The target is a Dabb family protein from Microbacteriaceae, or possibly one domain of it: MIRHVVIWELLATEGPEKAAAKITITEALESLVPKIFQIRALSVNPDVGVEGNWDISLTADFDSIDDLLAYKRHPEHVIVGGVIRSLTIRRAAIDFEV

The starting binder is an 87-residue miniprotein: GLSEEQKERLREILESLAPIIRRLVKLGESGIKIILRIFAHIAGFLTKDEAAEFYDIAKEFFKEKGIELSDKDMEEIREAMEKSSKQ

The target's site is mostly helical, running along one stretch from Pro16 to Ala28 and another from Pro75 to Leu87, with Leu11 and Glu14 in loops. The binder meets it with its first and second helices. All structures and binding effects described here are computed, and none is measured. Mutations are always in the binder and are made on the working design, the best so far.

## Design 1

What does Glu12Met + Ile20Leu + Leu27His do to the starting binder?

Predicted binding is sharply reduced. In the first helix, His27 loses leucine's contact with target Ala20, and Met12 finds no stable partner. Leu20 keeps target Thr24 but trades Ala28 for Val83. The lost nonpolar packing at binder position 27 may matter, though the mutations cannot be judged separately.

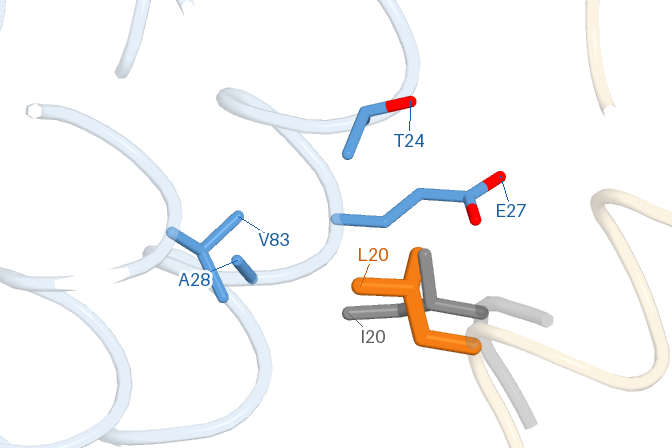
Ile20Leu beside target Thr24, Glu27, Ala28 and Val83, with the old side chain gray, the new one orange and target residues blue. Throughout, dashed lines are the polar contacts of just the one model drawn; the text counts only contacts that most of the models share.

## Design 2

How does Arg9Phe + Leu17Tyr + Arg23Tyr + Leu27Val fare?

It scores far below the working design. In the first helix, Tyr17 gains a hydrogen bond to the backbone of target Ile79 and reaches Val83. But Tyr23 gives up the salt bridge to target Glu27, resting on Ile23 instead, and neither Phe9 nor Val27 holds a contact. Binder Ile34 and Ile38 also lose packing, suggesting that the second helix sits less snugly.

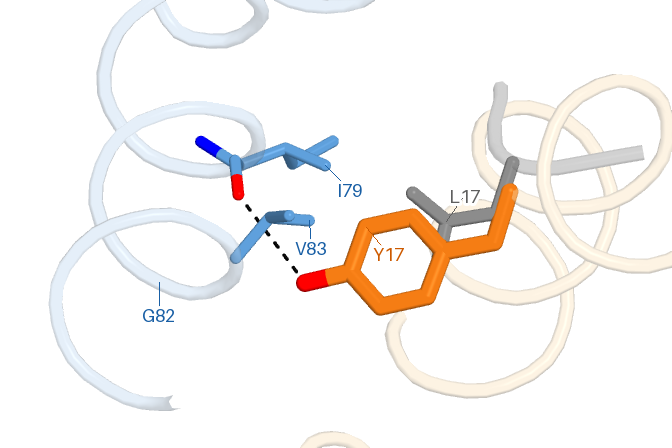
Leu17Tyr with target Ile79, Gly82 and Val83.

## Design 3

What follows from Lys26Ser + Glu29Pro + Arg37His + His41Tyr?

Predicted binding is about unchanged, so the working design stays. Binder positions 26 and 29 have no steady target contact before or after. In the second helix, His37 replaces the salt bridge to target Glu17 with a hydrogen bond and still touches Leu87. Tyr41 keeps target Gly82 and Ser86 and adds packing and a hydrogen bond with Arg85, while binder Ile20 loses target Thr24. Gains and losses may cancel.

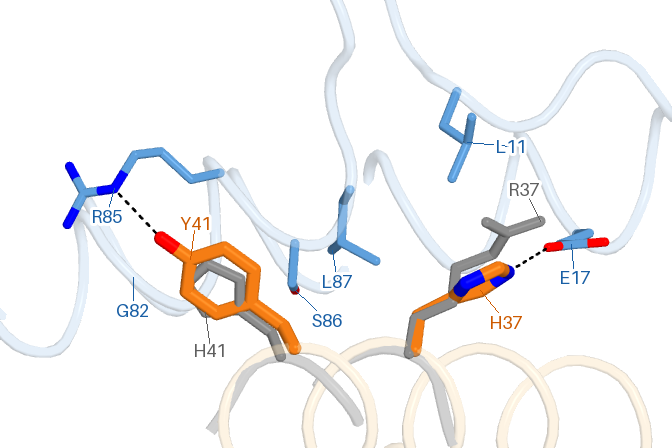
Arg37His and His41Tyr near target Glu17, Gly82, Arg85, Ser86 and Leu87.

## Design 4

Where does Arg9Val + Arg23Tyr + Arg37Thr + Ile38Ala leave the binder?

It falls far behind in the prediction, with no reliable placement on the target. The mutations remove both arginines that form salt bridges, to target Glu27 and Glu17, and shorten the side chain covering target Val83. These losses are plausible causes, but the new contacts cannot be read.

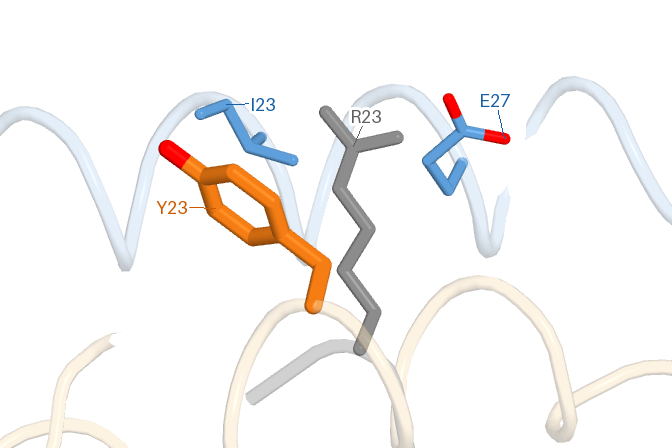
Arg23Tyr beside target Ile23 and Glu27.

## Design 5

What is the effect of Arg9Trp + Leu17Ile + Ser30Trp?

The combination is expected to hurt badly, and the binding arrangement becomes uncertain. Binder Arg9 only grazed the target, Leu17 lay against target Ile79, and Ser30, early in the second helix, met target Pro16. Tryptophan may be too large for a place that serine filled.

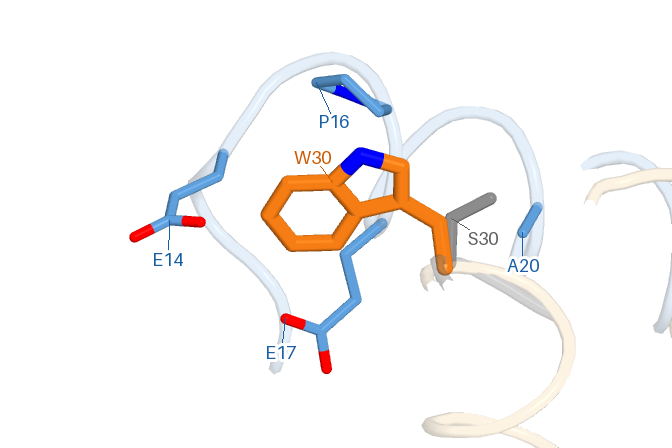
Ser30Trp with target Glu14, Pro16, Glu17 and Ala20.

## Design 6

How does Ile20Asn + Arg23Glu + Leu27Met + Ile38Val compare?

It scores far below the working design and yields no trustworthy complex. Glu23 puts a negative charge where arginine paired with target Glu27, so repulsion is likely. Asn20 brings a polar group to the packing against target Thr24 and Ala28. The side chains that met target Ala20 and Val83 also change, leaving several possible causes.

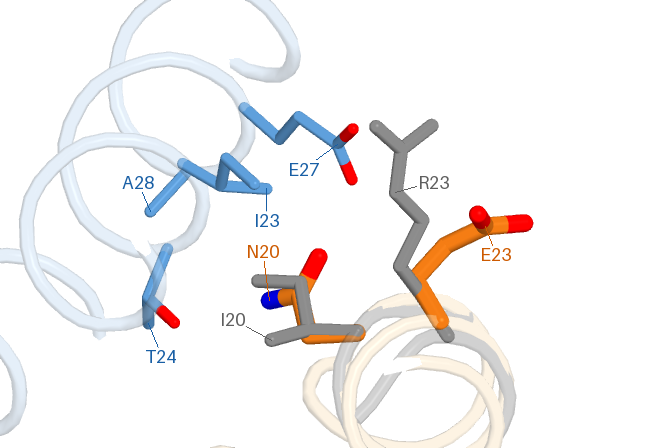
Ile20Asn and Arg23Glu, laid onto the earlier design's pose, near target Ile23, Thr24, Glu27 and Ala28.

## Design 7

What does Glu12Phe + Ser16Val + Glu29Pro + Ser30Ala do?

Predicted binding is improved, and this becomes the working design. In the first helix, Glu12 only brushed target Ile79, whereas Phe12 lies against both Pro75 and Ile79. Val16 gives up serine's hydrogen bond to target Glu76 but packs against Glu76 and Ile79. Ala30 keeps target Pro16, Pro29 makes no steady contact, and binder His41 gains a hydrogen bond to the backbone of target Gly82. Better nonpolar cover around target Ile79 is a reasonable explanation, though no mutation is isolated.

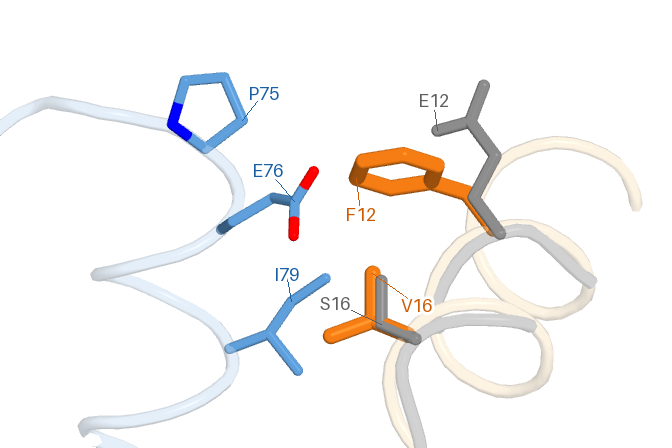
Ser16Val and Glu12Phe with target Pro75, Glu76 and Ile79.

## Design 8

What happens with Arg23Tyr + Ala30Ser + Ile34Tyr + Arg37Lys?

The modelled interface deteriorates severely, leaving no dependable pose. Binder Ile34, in the second helix, sat among target Ala20, Ala21, Thr24 and Leu87, where a tyrosine ring may not fit. Tyr23 again removes the charge that paired with target Glu27. Lys37 stays positive and Ser30 restores the starting residue, so these look milder.

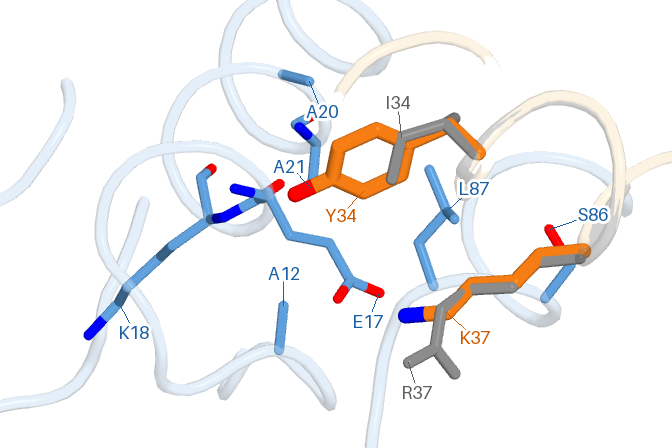
Ile34Tyr and Arg37Lys, laid onto the earlier design's pose, near target Glu17, Ala20, Ala21 and Leu87.

## Design 9

How does Ile20Phe + Lys33Gln + Ile34Phe + Ile38Pro fare?

Predicted binding is greatly reduced, and the binder's position is unresolved. Two rings replace isoleucines that faced the target helix bearing Ala20 and Ala28, which may crowd it. Gln33 removes a positive charge beside target Glu17. Proline, lacking a backbone amide hydrogen, could also distort the second helix where it met target Val83.

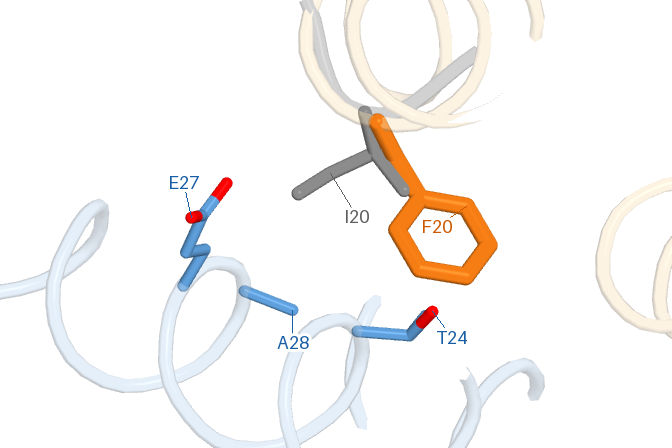
Ile20Phe, laid onto the earlier design's pose, beside target Thr24, Glu27 and Ala28.

## Design 10

What comes of Ala30His + Gly31Ala + Ile34Leu + Arg37Phe?

This design comes out far behind, without a credible modelled complex. All four mutations lie in the second helix. His30 and Ala31 add bulk near target Pro16 and Ala20, Leu34 reshapes a central packing residue, and Phe37 cannot form the salt bridge to target Glu17. Crowding and lost polar pairing may both contribute.

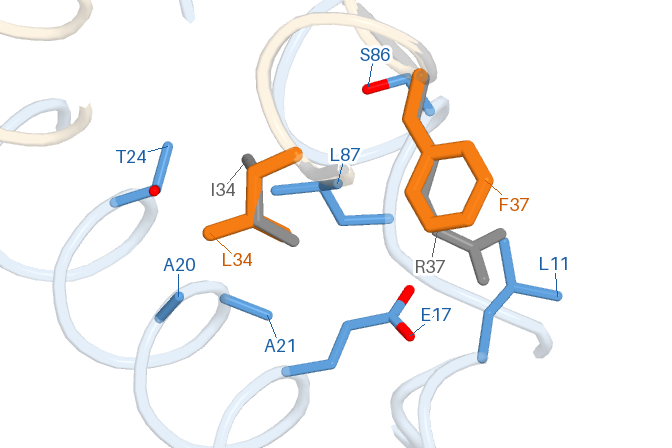
Ile34Leu and Arg37Phe, laid onto the earlier design's pose, near target Glu17, Ala20, Ala21, Thr24 and Leu87.

## Design 11

What is predicted for Val16Phe + Arg23Phe + Ile34Met + His41Asn?

These mutations are expected to hurt considerably. Phe23 keeps target Ile23 but loses Glu27. Met34 shifts toward target Glu17 and leaves Thr24 and Leu87, while Asn41 retains only target Ser86, losing both packing and the hydrogen bond at Gly82. Phe16 adds target Val80, and binder Lys33 forms a salt bridge to target Glu17, but these gains apparently cannot compensate.

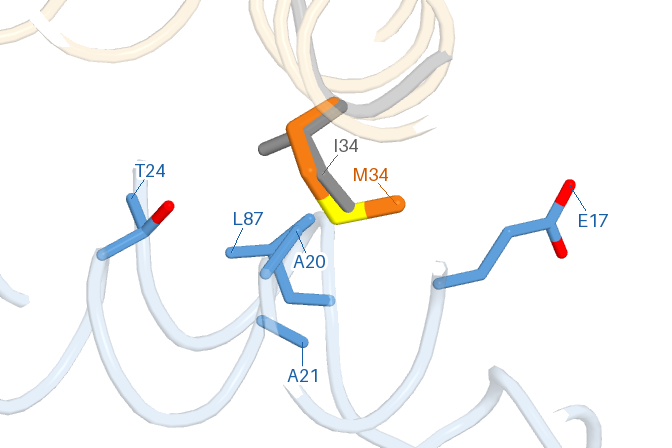
Ile34Met among target Glu17, Ala20, Ala21, Thr24 and Leu87.

## Design 12

How does Ile13Thr + Leu17Ile + His41Tyr + Asp73Glu compare?

It scores above the working design and replaces it. Tyr41 loses histidine's backbone hydrogen bond to target Gly82, but spans Gly82, Arg85 and Ser86 and hydrogen-bonds to Arg85. Thr13 still meets target Ile79, Ile17 only skims Ile79 and Val83, and Glu73, in the fourth helix, has no steady target contact. The tyrosine's wider reach is the most visible gain, yet it also appeared in design 3 without a net benefit, so its share is uncertain.

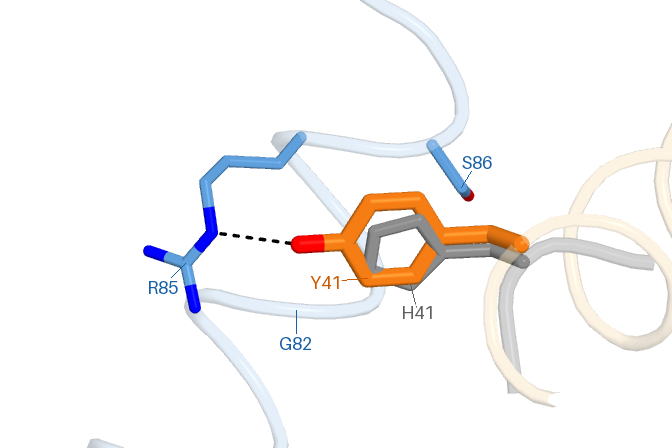
His41Tyr with target Gly82, Arg85 and Ser86.

## Design 13

What does Phe12Ser + Ile20Glu + Lys33Arg + Ile38Val do?

Predicted binding drops steeply, and no pose can be trusted. Ser12 removes the ring that covered target Pro75 and Ile79, and Val38 trims the side chain over target Val83. Glu20 places an acid where isoleucine lay against target Thr24, Glu27 and Ala28, probably costing packing and adding repulsion. Arg33 preserves the charge near target Glu17.

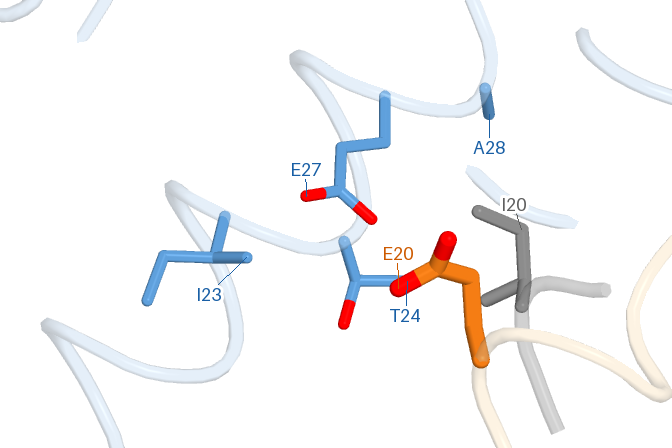
Ile20Glu beside target Ile23, Thr24, Glu27 and Ala28.

## Design 14

Where does Leu24Asn + Ala30Phe + Ile34Met + Ile38His lead?

It scores far below the working design, with no convincing docked arrangement. Binder Leu24 had only light contact with target Ala20 and Thr24. The other mutations alter firmer contacts: Phe30 adds bulk at target Pro16, Met34 replaces a compact branched side chain, and His38 brings a polar ring to target Val83. Poor fit along the second helix seems the likelier cause.

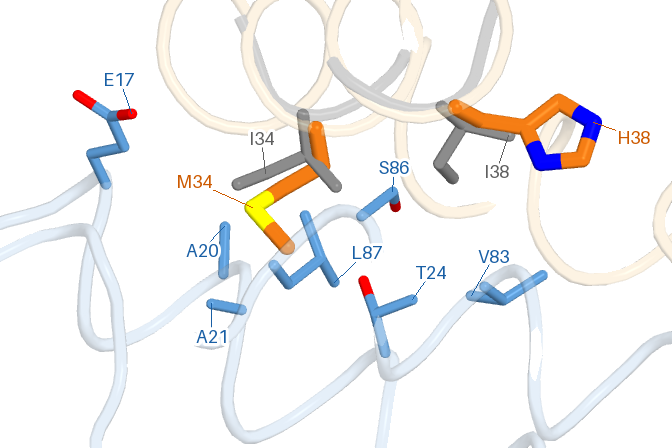
Ile34Met and Ile38His, laid onto the earlier design's pose, near target Ala20, Ala21, Thr24, Val83 and Leu87.

## Design 15

What is the effect of Lys26Ser + Lys33Arg + Gln87Asn?

Predicted binding stays much the same, and the working design is kept. Arg33 turns lysine's packing against target Glu17 into a salt bridge, and binder Leu27 picks up target Ile23. Binder positions 26 and 87 have no steady target contact either way. The extra salt bridge may add little because binder Arg37 already pairs with that glutamate.

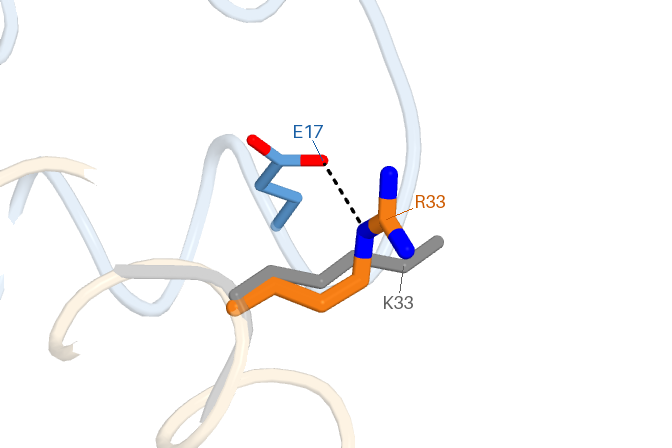
Lys33Arg beside target Glu17.

## Design 16

How does Ile20Leu + Leu24Asn + Ile34Val fare?

The modelled interface improves, and all three mutations are carried forward. Leu20 keeps target Thr24, Glu27 and Ala28 and adds Val83, linking both stretches of the site. Asn24 replaces a glancing contact with a hydrogen bond to target Thr24. The smaller Val34 gives up target Ala21 but holds Ala20, Thr24 and Leu87, and binder Leu27 gains target Ile23. Leu20 and Asn24 each appeared earlier in a much poorer design, so their value may depend on the accompanying mutations.

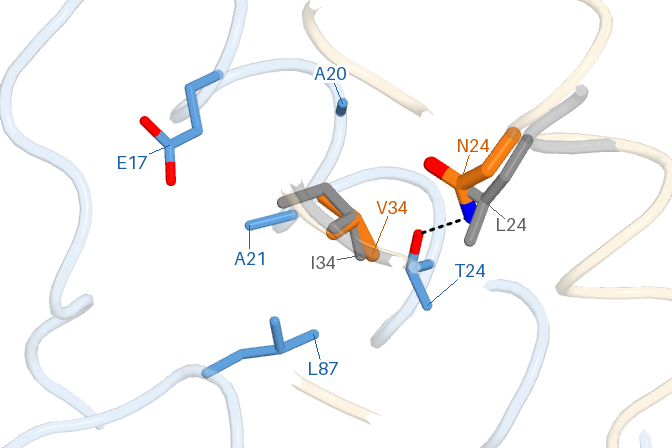
Ile34Val and Leu24Asn with target Glu17, Ala20, Ala21, Thr24 and Leu87.

## What the predictions favor

Design 16 is the best overall. It combines the mutations of designs 7, 12 and 16, scores far above the start and has a confidently predicted interface: GLSEEQKERLRFTLEVIAPLIRRNVKLGPAGIKVILRIFAYIAGFLTKDEAAEFYDIAKEFFKEKGIELSDKEMEEIREAMEKSSKQ

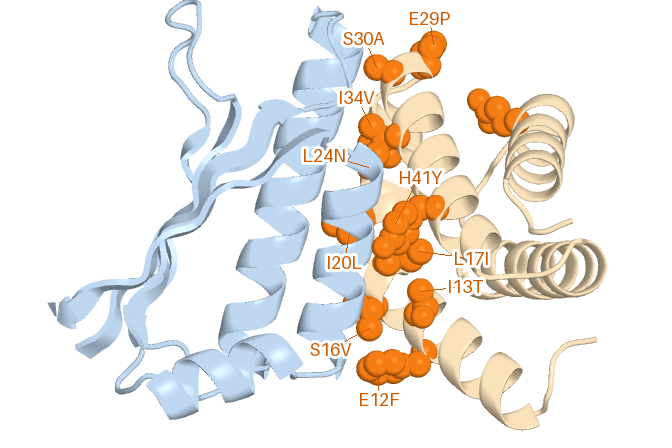
The whole final complex, with the target pale blue, the binder pale orange and side chains that differ from the start as orange spheres.

Because mutations always come in groups, these preferences are inferences. On the binder's first helix, the predictions favor nonpolar cover for target Pro75 and Ile79 from Phe12 and Val16, with Thr13 alongside. Position 20 suits leucine or isoleucine, and Asn24 offers target Thr24 a hydrogen bond. Arg23 pairs with target Glu27, while Leu27 covers target Ala20 and Ile23.

On the second helix, they favor a small residue at 30 against target Pro16, valine or isoleucine at 34 among target Ala20, Thr24 and Leu87, and Ile38 over target Val83. Target Glu17 suits lysine or arginine at binder position 33 and arginine at 37, where histidine also seems tolerated. Tyr41 spreads across target Gly82, Arg85 and Ser86, although its hydrogen bond is not seen in the final model.

The changes to avoid are bulky residues at binder positions 30 and 34, polar or aromatic residues at 20, and replacement of Arg23, Leu27 or Ile38. Every design containing one of these falls far behind in the prediction.